Student: The target is a GCN5-related N-acetyltransferase from Actinomycetes.

Target sequence: MRIERASAQDVDGLADVLLDCVAGGASVGFLDTLTQAEAVAWWSGALAQPDTLTWVARDGGRVVGAVRLLLVANPNGTHRAEVAKLLVHRDARGRGCAGKLLDALEEAARELNRTLLILDTHTGSPAEGLYERRGWKRVGTVEDYATTPDGGLIATTFMSIRL

Starting minibinder, 85 residues: QEYEFTVQVDRNEAGDVVVLQVNAFVKGHYDPGDIPPAALYIRLRRAPGATRYEIEKVVLYAKSDELAERVLALGEEAIEEVNAQ

Predicted starting complex, target first:
Amino acid sequence: MRIERASAQDVDGLADVLLDCVAGGASVGFLDTLTQAEAVAWWSGALAQPDTLTWVARDGGRVVGAVRLLLVANPNGTHRAEVAKLLVHRDARGRGCAGKLLDALEEAARELNRTLLILDTHTGSPAEGLYERRGWKRVGTVEDYATTPDGGLIATTFMSIRL
Amino acid sequence: QEYEFTVQVDRNEAGDVVVLQVNAFVKGHYDPGDIPPAALYIRLRRAPGATRYEIEKVVLYAKSDELAERVLALGEEAIEEVNAQ
Repeated sequence: MRIERASAQDVDGLADVLLDCVAGGASVGFLDTLTQAEAVAWWSGALAQPDTLTWVARDGGRVVGAVRLLLVANPNGTHRAEVAKLLVHRDARGRGCAGKLLDALEEAARELNRTLLILDTHTGSPAEGLYERRGWKRVGTVEDYATTPDGGLIATTFMSIRL
Repeated sequence: QEYEFTVQVDRNEAGDVVVLQVNAFVKGHYDPGDIPPAALYIRLRRAPGATRYEIEKVVLYAKSDELAERVLALGEEAIEEVNAQ
């Protein structure tokens, strides 16, 4: 399994991963009504954004995971960045994929002098435990912050790490 | 509304696949979490021994017929430019 920077070649595979995660109940900003065309459109726009970096995990030629680093542009925030859209296709779970994606992201963040990383994640999710084991600290939990793909309200835990 | 259009061209390492991405954004207002008002994704493939790229896949999302027409026109121009090189 290889970790690489995403390119436009990866948009199809990224759409498949996003749709898989949403269908599996992941609260990643979308409802279960998300279509393939919308997922392709979203990734196409996302990869075009300045001040963002996206990695893919490949299993052979197949994209099976993703993560994004969103660089804060405000002059008073050039030391921090946000982690978003950590996604692993169900076929690639339990293989250390998320950890490898985070390793690549954190290395790039250090190179860019982004020493404070922040994220939010579904409270009680496996991802929350992964972040804690990697040294991320829980900042707080906000009830009813987000919806599940089927529209139910859930809590979100905000986490941070100093690199 | 005023829209800004972008065209991106990406070649794989082997050179046999070209992806074209045409996006429309609202000028002066784009949230990273938003789906663009229009997006056109085209994958072109050049068969072994061929000199031209052919369309393998097209995905179109657009909120209006006008936006669809605009991104399709830009995609067609981009295909012609790729095959002119």

How does this design sit on the target?

Tutor: Every structure and binding effect here is a computed prediction, not an experimental finding. The binder lays four strands across two target helices. Its Asp10 and Val19 meet target Ala8 and Gln9, while its Arg43 and Lys57 form salt bridges with target Asp12. Along the other helix, binder Gln21 and Asn23 hydrogen-bond to target Ser44, and binder Ile35, Val59 and Tyr61 cover the target's stretch from Ala37 to Trp42.

Student: Each trial mutates the best binder so far, the reference. What happens with serine in place of Ala39?

Tutor: Predicted affinity increases, and this becomes the reference. On strand 3, either side chain rests against target Ala41. Serine adds a hydroxyl with little bulk, but the unchanged contact doesn't explain the gain.

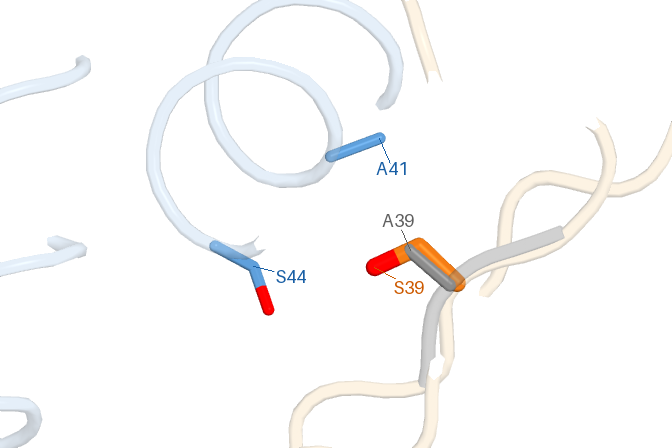
Serine in place of Ala39 near target Ala41 and Ser44, with the old side chain gray, the new orange and target residues blue. The close-ups each come from a single predicted structure, whose polar contacts are dashed; the description keeps to bonds found in a majority of the models.

Student: What about glycine in place of Val19, leucine in place of Ile35 and arginine in place of Tyr61?

Tutor: That comes out far behind in the prediction, with no reliable placement on the target. The original residues cover target Ala8, Gln9, Ala37, Glu38, Ala41 and Trp42. Packing may suffer on both helices, though no single mutation can be blamed.

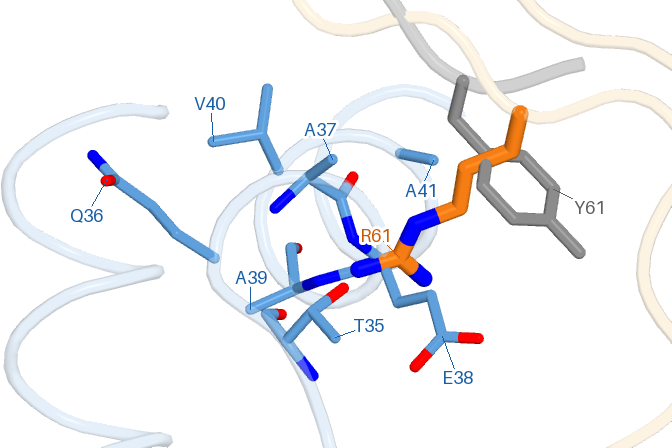
Arginine in place of Tyr61, overlaid on the reference pose near target Ala37, Glu38 and Ala41.

Student: And glutamate in place of Arg43?

Tutor: Predicted affinity decreases. This strand 3 position loses its salt bridge to target Asp12, and binder Tyr41 also lets go of that aspartate. The two negative charges probably repel.

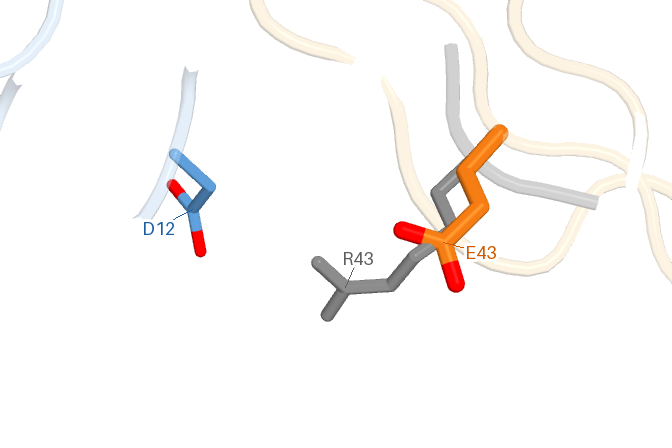
Glutamate in place of Arg43, beside target Asp12.

Student: Tryptophan in place of Gln21?

Tutor: The predicted effect is negative. From strand 2, the ring keeps target Ala8 and Ser44 and reaches Val11 and Leu47. However, the hydrogen bond to Ser44 goes, as does that between binder Tyr41 and target Asp12. Tryptophan may be too bulky here.

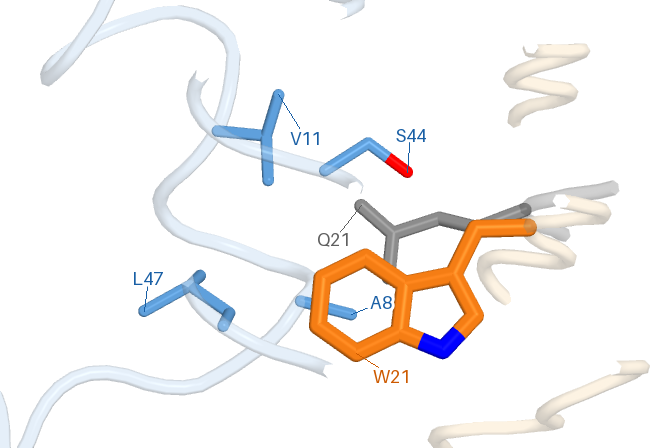
Tryptophan in place of Gln21, among target Ala8, Val11, Ser44 and Leu47.

Student: Alanine in place of Val17, arginine in place of Gln21 and phenylalanine in place of Tyr30?

Tutor: Predicted affinity is about the same, so the reference stays. Arginine still lies against target Ala8 and Ser44, bonding to the latter's backbone. Phenylalanine, lacking a hydroxyl, loses tyrosine's hold on target Gln49, and binder position 17 remains peripheral.

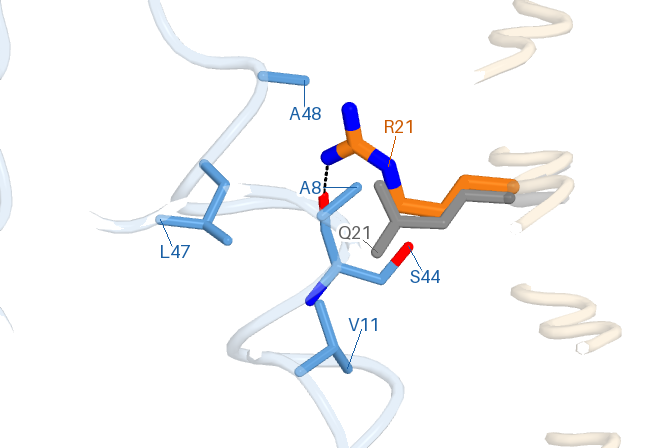
Arginine in place of Gln21, near target Ala8 and Ser44.

Student: How about asparagine in place of Asp10, threonine in place of Pro32 and histidine in place of Ile35?

Tutor: This is expected to be a much weaker binder, and its pose is uncertain. In the reference, binder Asp10 hydrogen-bonds to target Gln9, binder Pro32's backbone bonds to target Gln49, and binder Ile35 leans on target Glu38 and Trp42. Disturbing any of these could contribute.

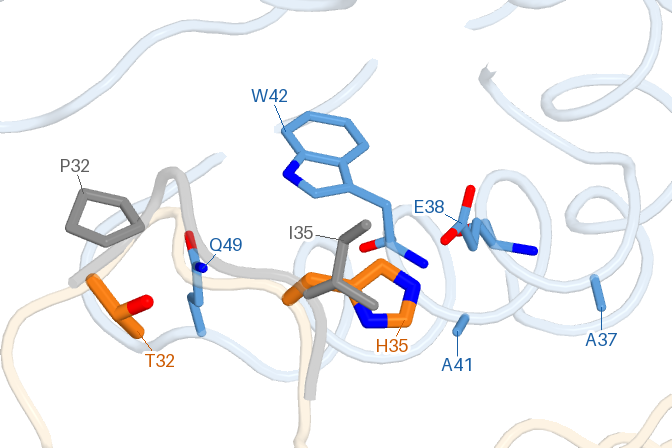
Histidine in place of Ile35 and threonine in place of Pro32, overlaid on the reference pose near target Glu38, Trp42 and Gln49.

Student: Isoleucine in place of Gln8, alanine in place of Asp34 and valine in place of Tyr41?

Tutor: Predicted affinity is higher, and all three carry forward. On strand 1, isoleucine settles against target Ala48, which glutamine only grazes. Valine keeps target Val40 but gives up Val11 and Asp12, while binder position 34 stays marginal. The added nonpolar packing may help, but the credit can't be divided.

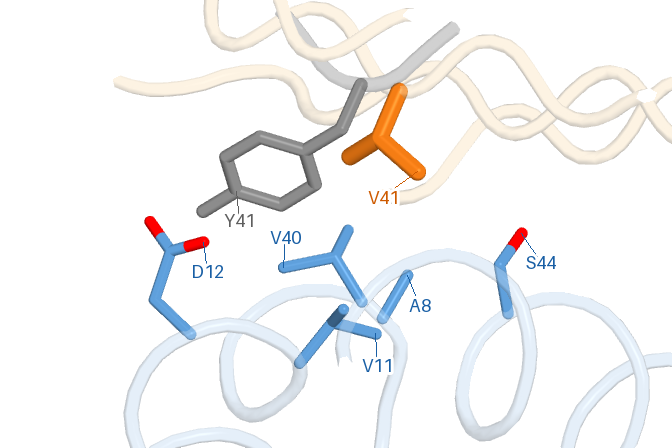
Valine in place of Tyr41, near target Val11, Asp12 and Val40.

Student: What does leucine in place of Gln21 do?

Tutor: It comes out ahead in the prediction and joins the reference. Leucine retains target Ala8 and Ser44 and adds the hydrophobic Val11 and Leu47. Tryptophan reaches the same four, so leucine's smaller size may matter. The backgrounds differ too: here glutamine has no hydrogen bond to lose.

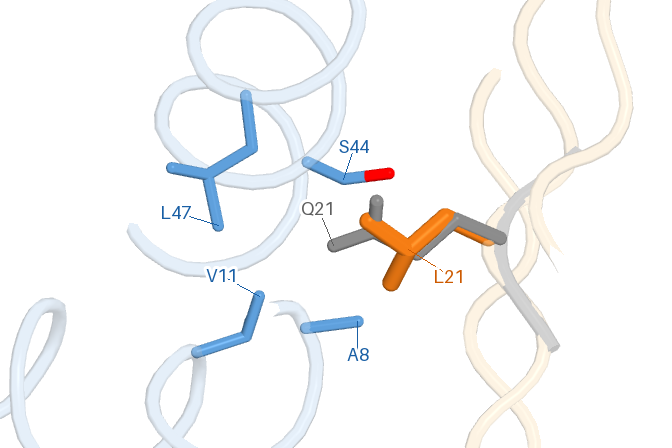
Leucine in place of Gln21, among target Ala8, Val11, Ser44 and Leu47.

Student: Alanine in place of Ile8, glutamate in place of Asn23 and leucine in place of Ile35?

Tutor: Predicted affinity decreases sharply. Alanine falls short of target Ala48. Glutamate, on strand 2, still bonds to target Ser44's side chain but loses asparagine's bonds to the backbone of Ser44 and Gly45. Leucine preserves isoleucine's contacts, making the other mutations likelier causes.

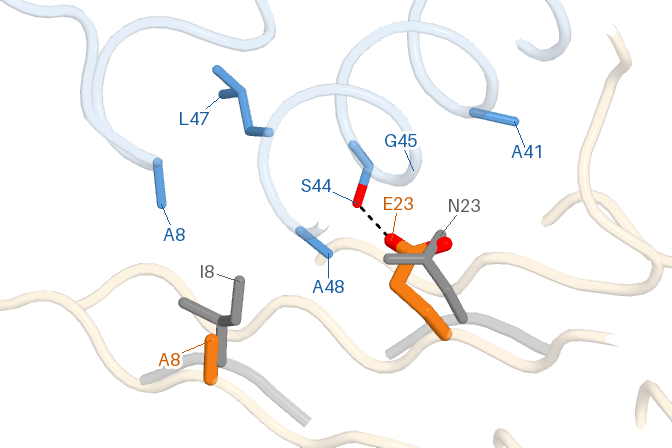
Glutamate in place of Asn23 and alanine in place of Ile8, near target Ser44, Gly45 and Ala48.

Student: Threonine in place of Val18?

Tutor: The predicted effect is neutral, and the reference stands. These similarly sized residues on strand 2 both merely brush target Gln9.

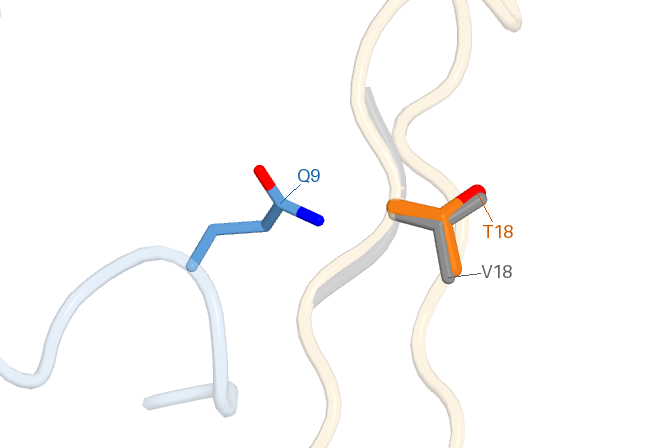
Threonine in place of Val18, beside target Gln9.

Student: And glutamate in place of Ile8, isoleucine in place of Val22 and glutamate in place of Arg52?

Tutor: They come out about level in the prediction and aren't kept. Binder positions 22 and 52 have little or no target contact either way. Packing against target Ala48 fades, which suggests binder Ile8 is dispensable, unless the other mutations compensate.

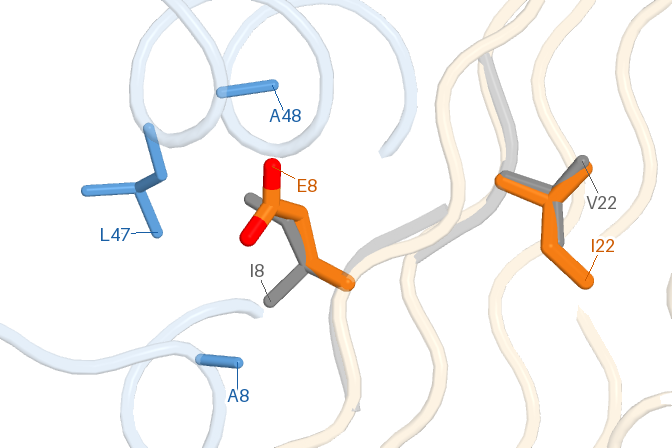
Glutamate in place of Ile8 and isoleucine in place of Val22, near target Leu47 and Ala48.

Student: Glutamate in place of Asp10, tyrosine in place of Phe25 and arginine in place of Ser39?

Tutor: Predicted affinity is far lower, with no trustworthy pose. In the reference, binder Asp10 holds target Gln9, binder Phe25 covers target Gly45, Ala48 and Gln49, and binder Ser39 now hydrogen-bonds to target Ser44. Every replacement is larger, so crowding is plausible.

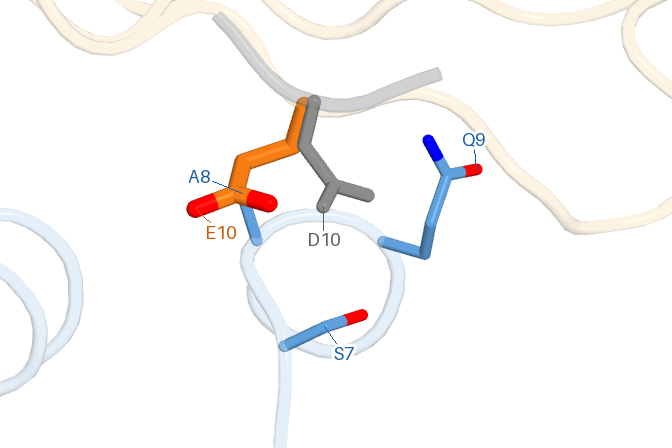
Glutamate in place of Asp10, overlaid on the reference pose near target Ser7, Ala8 and Gln9.

Student: Leucine in place of Val17, tyrosine in place of Pro36 and tryptophan in place of Val59?

Tutor: The predicted effect is strongly negative. Leucine reaches target Gln9. In the loop, tyrosine trades target Ala41 for Gly45 and Gln49, and on strand 4 tryptophan trades target Ala37 for Asp12. Binder Phe25 loses its packing, perhaps displaced by the added bulk.

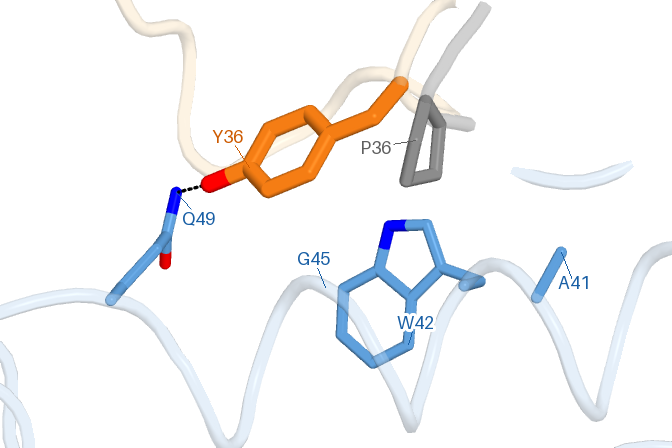
Tyrosine in place of Pro36, near target Ala41, Gly45 and Gln49.

Student: What about lysine in place of Leu21?

Tutor: That is expected to be a far weaker binder. Lysine bonds to target Ser44's backbone but abandons Val11 and Leu47, and neighbouring binder residues lose contacts too. A charged tip seems a poor substitute for leucine's hydrophobic fit. Arginine's neutral trial is compared with glutamine, which also misses that patch.

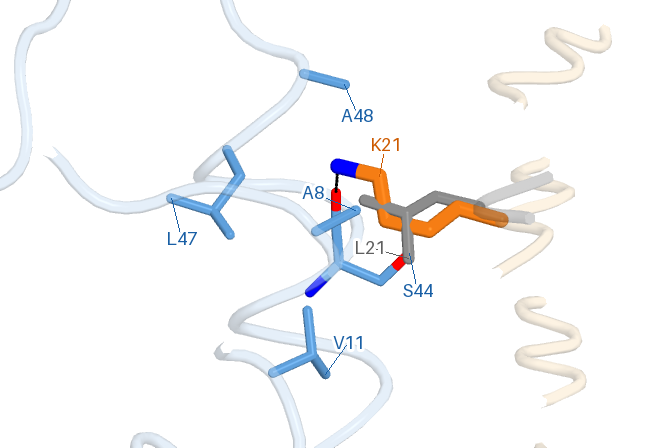
Lysine in place of Leu21, near target Val11, Ser44 and Leu47.

Student: And glutamate in place of Asn23 by itself?

Tutor: It falls far behind in the prediction. The bonds to the target backbone at Ser44 and Gly45 vanish again, along with binder Ser39's bond to target Ser44. Asparagine's amide can donate hydrogen bonds to backbone carbonyls and a carboxylate cannot, which probably explains why this mutation alone costs so much.

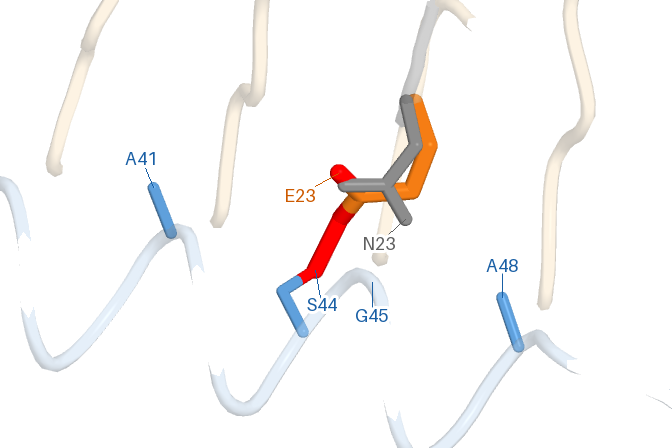
Glutamate in place of Asn23, beside target Ser44 and Gly45.

Student: Alanine in place of Val19?

Tutor: Predicted affinity is lower. The shorter side chain on strand 2 keeps target Ala8 but loses Gln9, as does binder Asn12. Binder Asp10 finds new hydrogen bonds, apparently without making up for that packing.

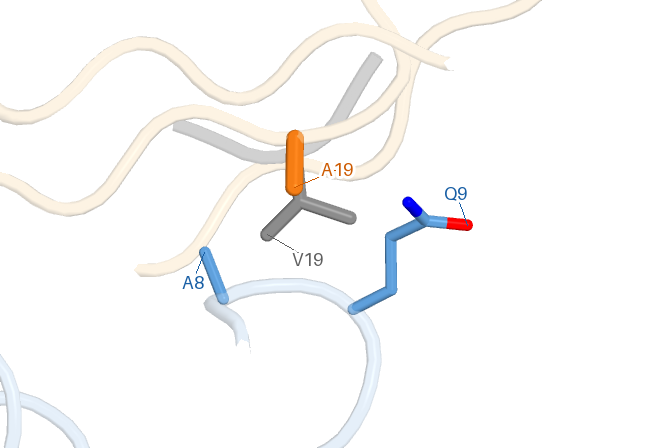
Alanine in place of Val19, beside target Ala8 and Gln9.

Student: Which design ranks highest overall?

Tutor: The one with isoleucine in place of Gln8, leucine in place of Gln21, alanine in place of Asp34, serine in place of Ala39 and valine in place of Tyr41. Its predicted affinity is far higher than the starting design's, and its interface is confidently modelled.

Its sequence: QEYEFTVIVDRNEAGDVVVLLVNAFVKGHYDPGAIPPASLVIRLRRAPGATRYEIEKVVLYAKSDELAERVLALGEEAIEEVNAQ

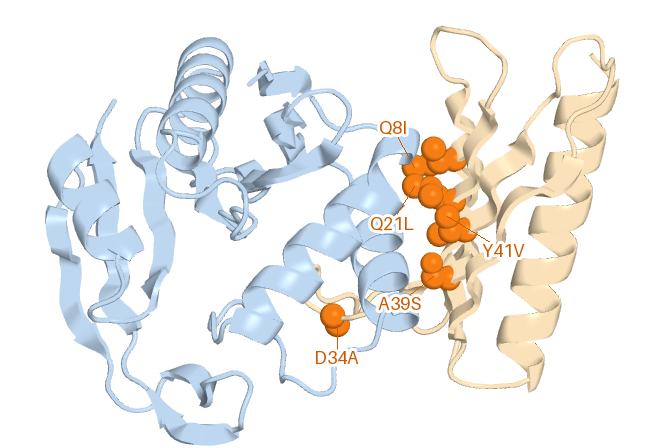
The whole final complex, target pale blue and binder pale orange, with side chains that differ from the start as orange spheres.

Student: So what does this target want from a binder?

Tutor: The predictions favor a medium-sized hydrophobic residue at binder position 21, reaching target Val11 and Leu47, and asparagine at 23, bonding to the target backbone at Ser44 and Gly45. They also favor valine at binder position 19 over target Ala8 and Gln9, a small serine at 39, and a positive charge at 43 facing target Asp12.

Binder Asp10, Phe25, Ile35 and Tyr61 look worth keeping, though the evidence comes only from combined mutations. The predictions argue against acids at binder positions 23 and 43, lysine or tryptophan at 21, trimming Val19, and enlarging several side chains that already lie close against the target's helices.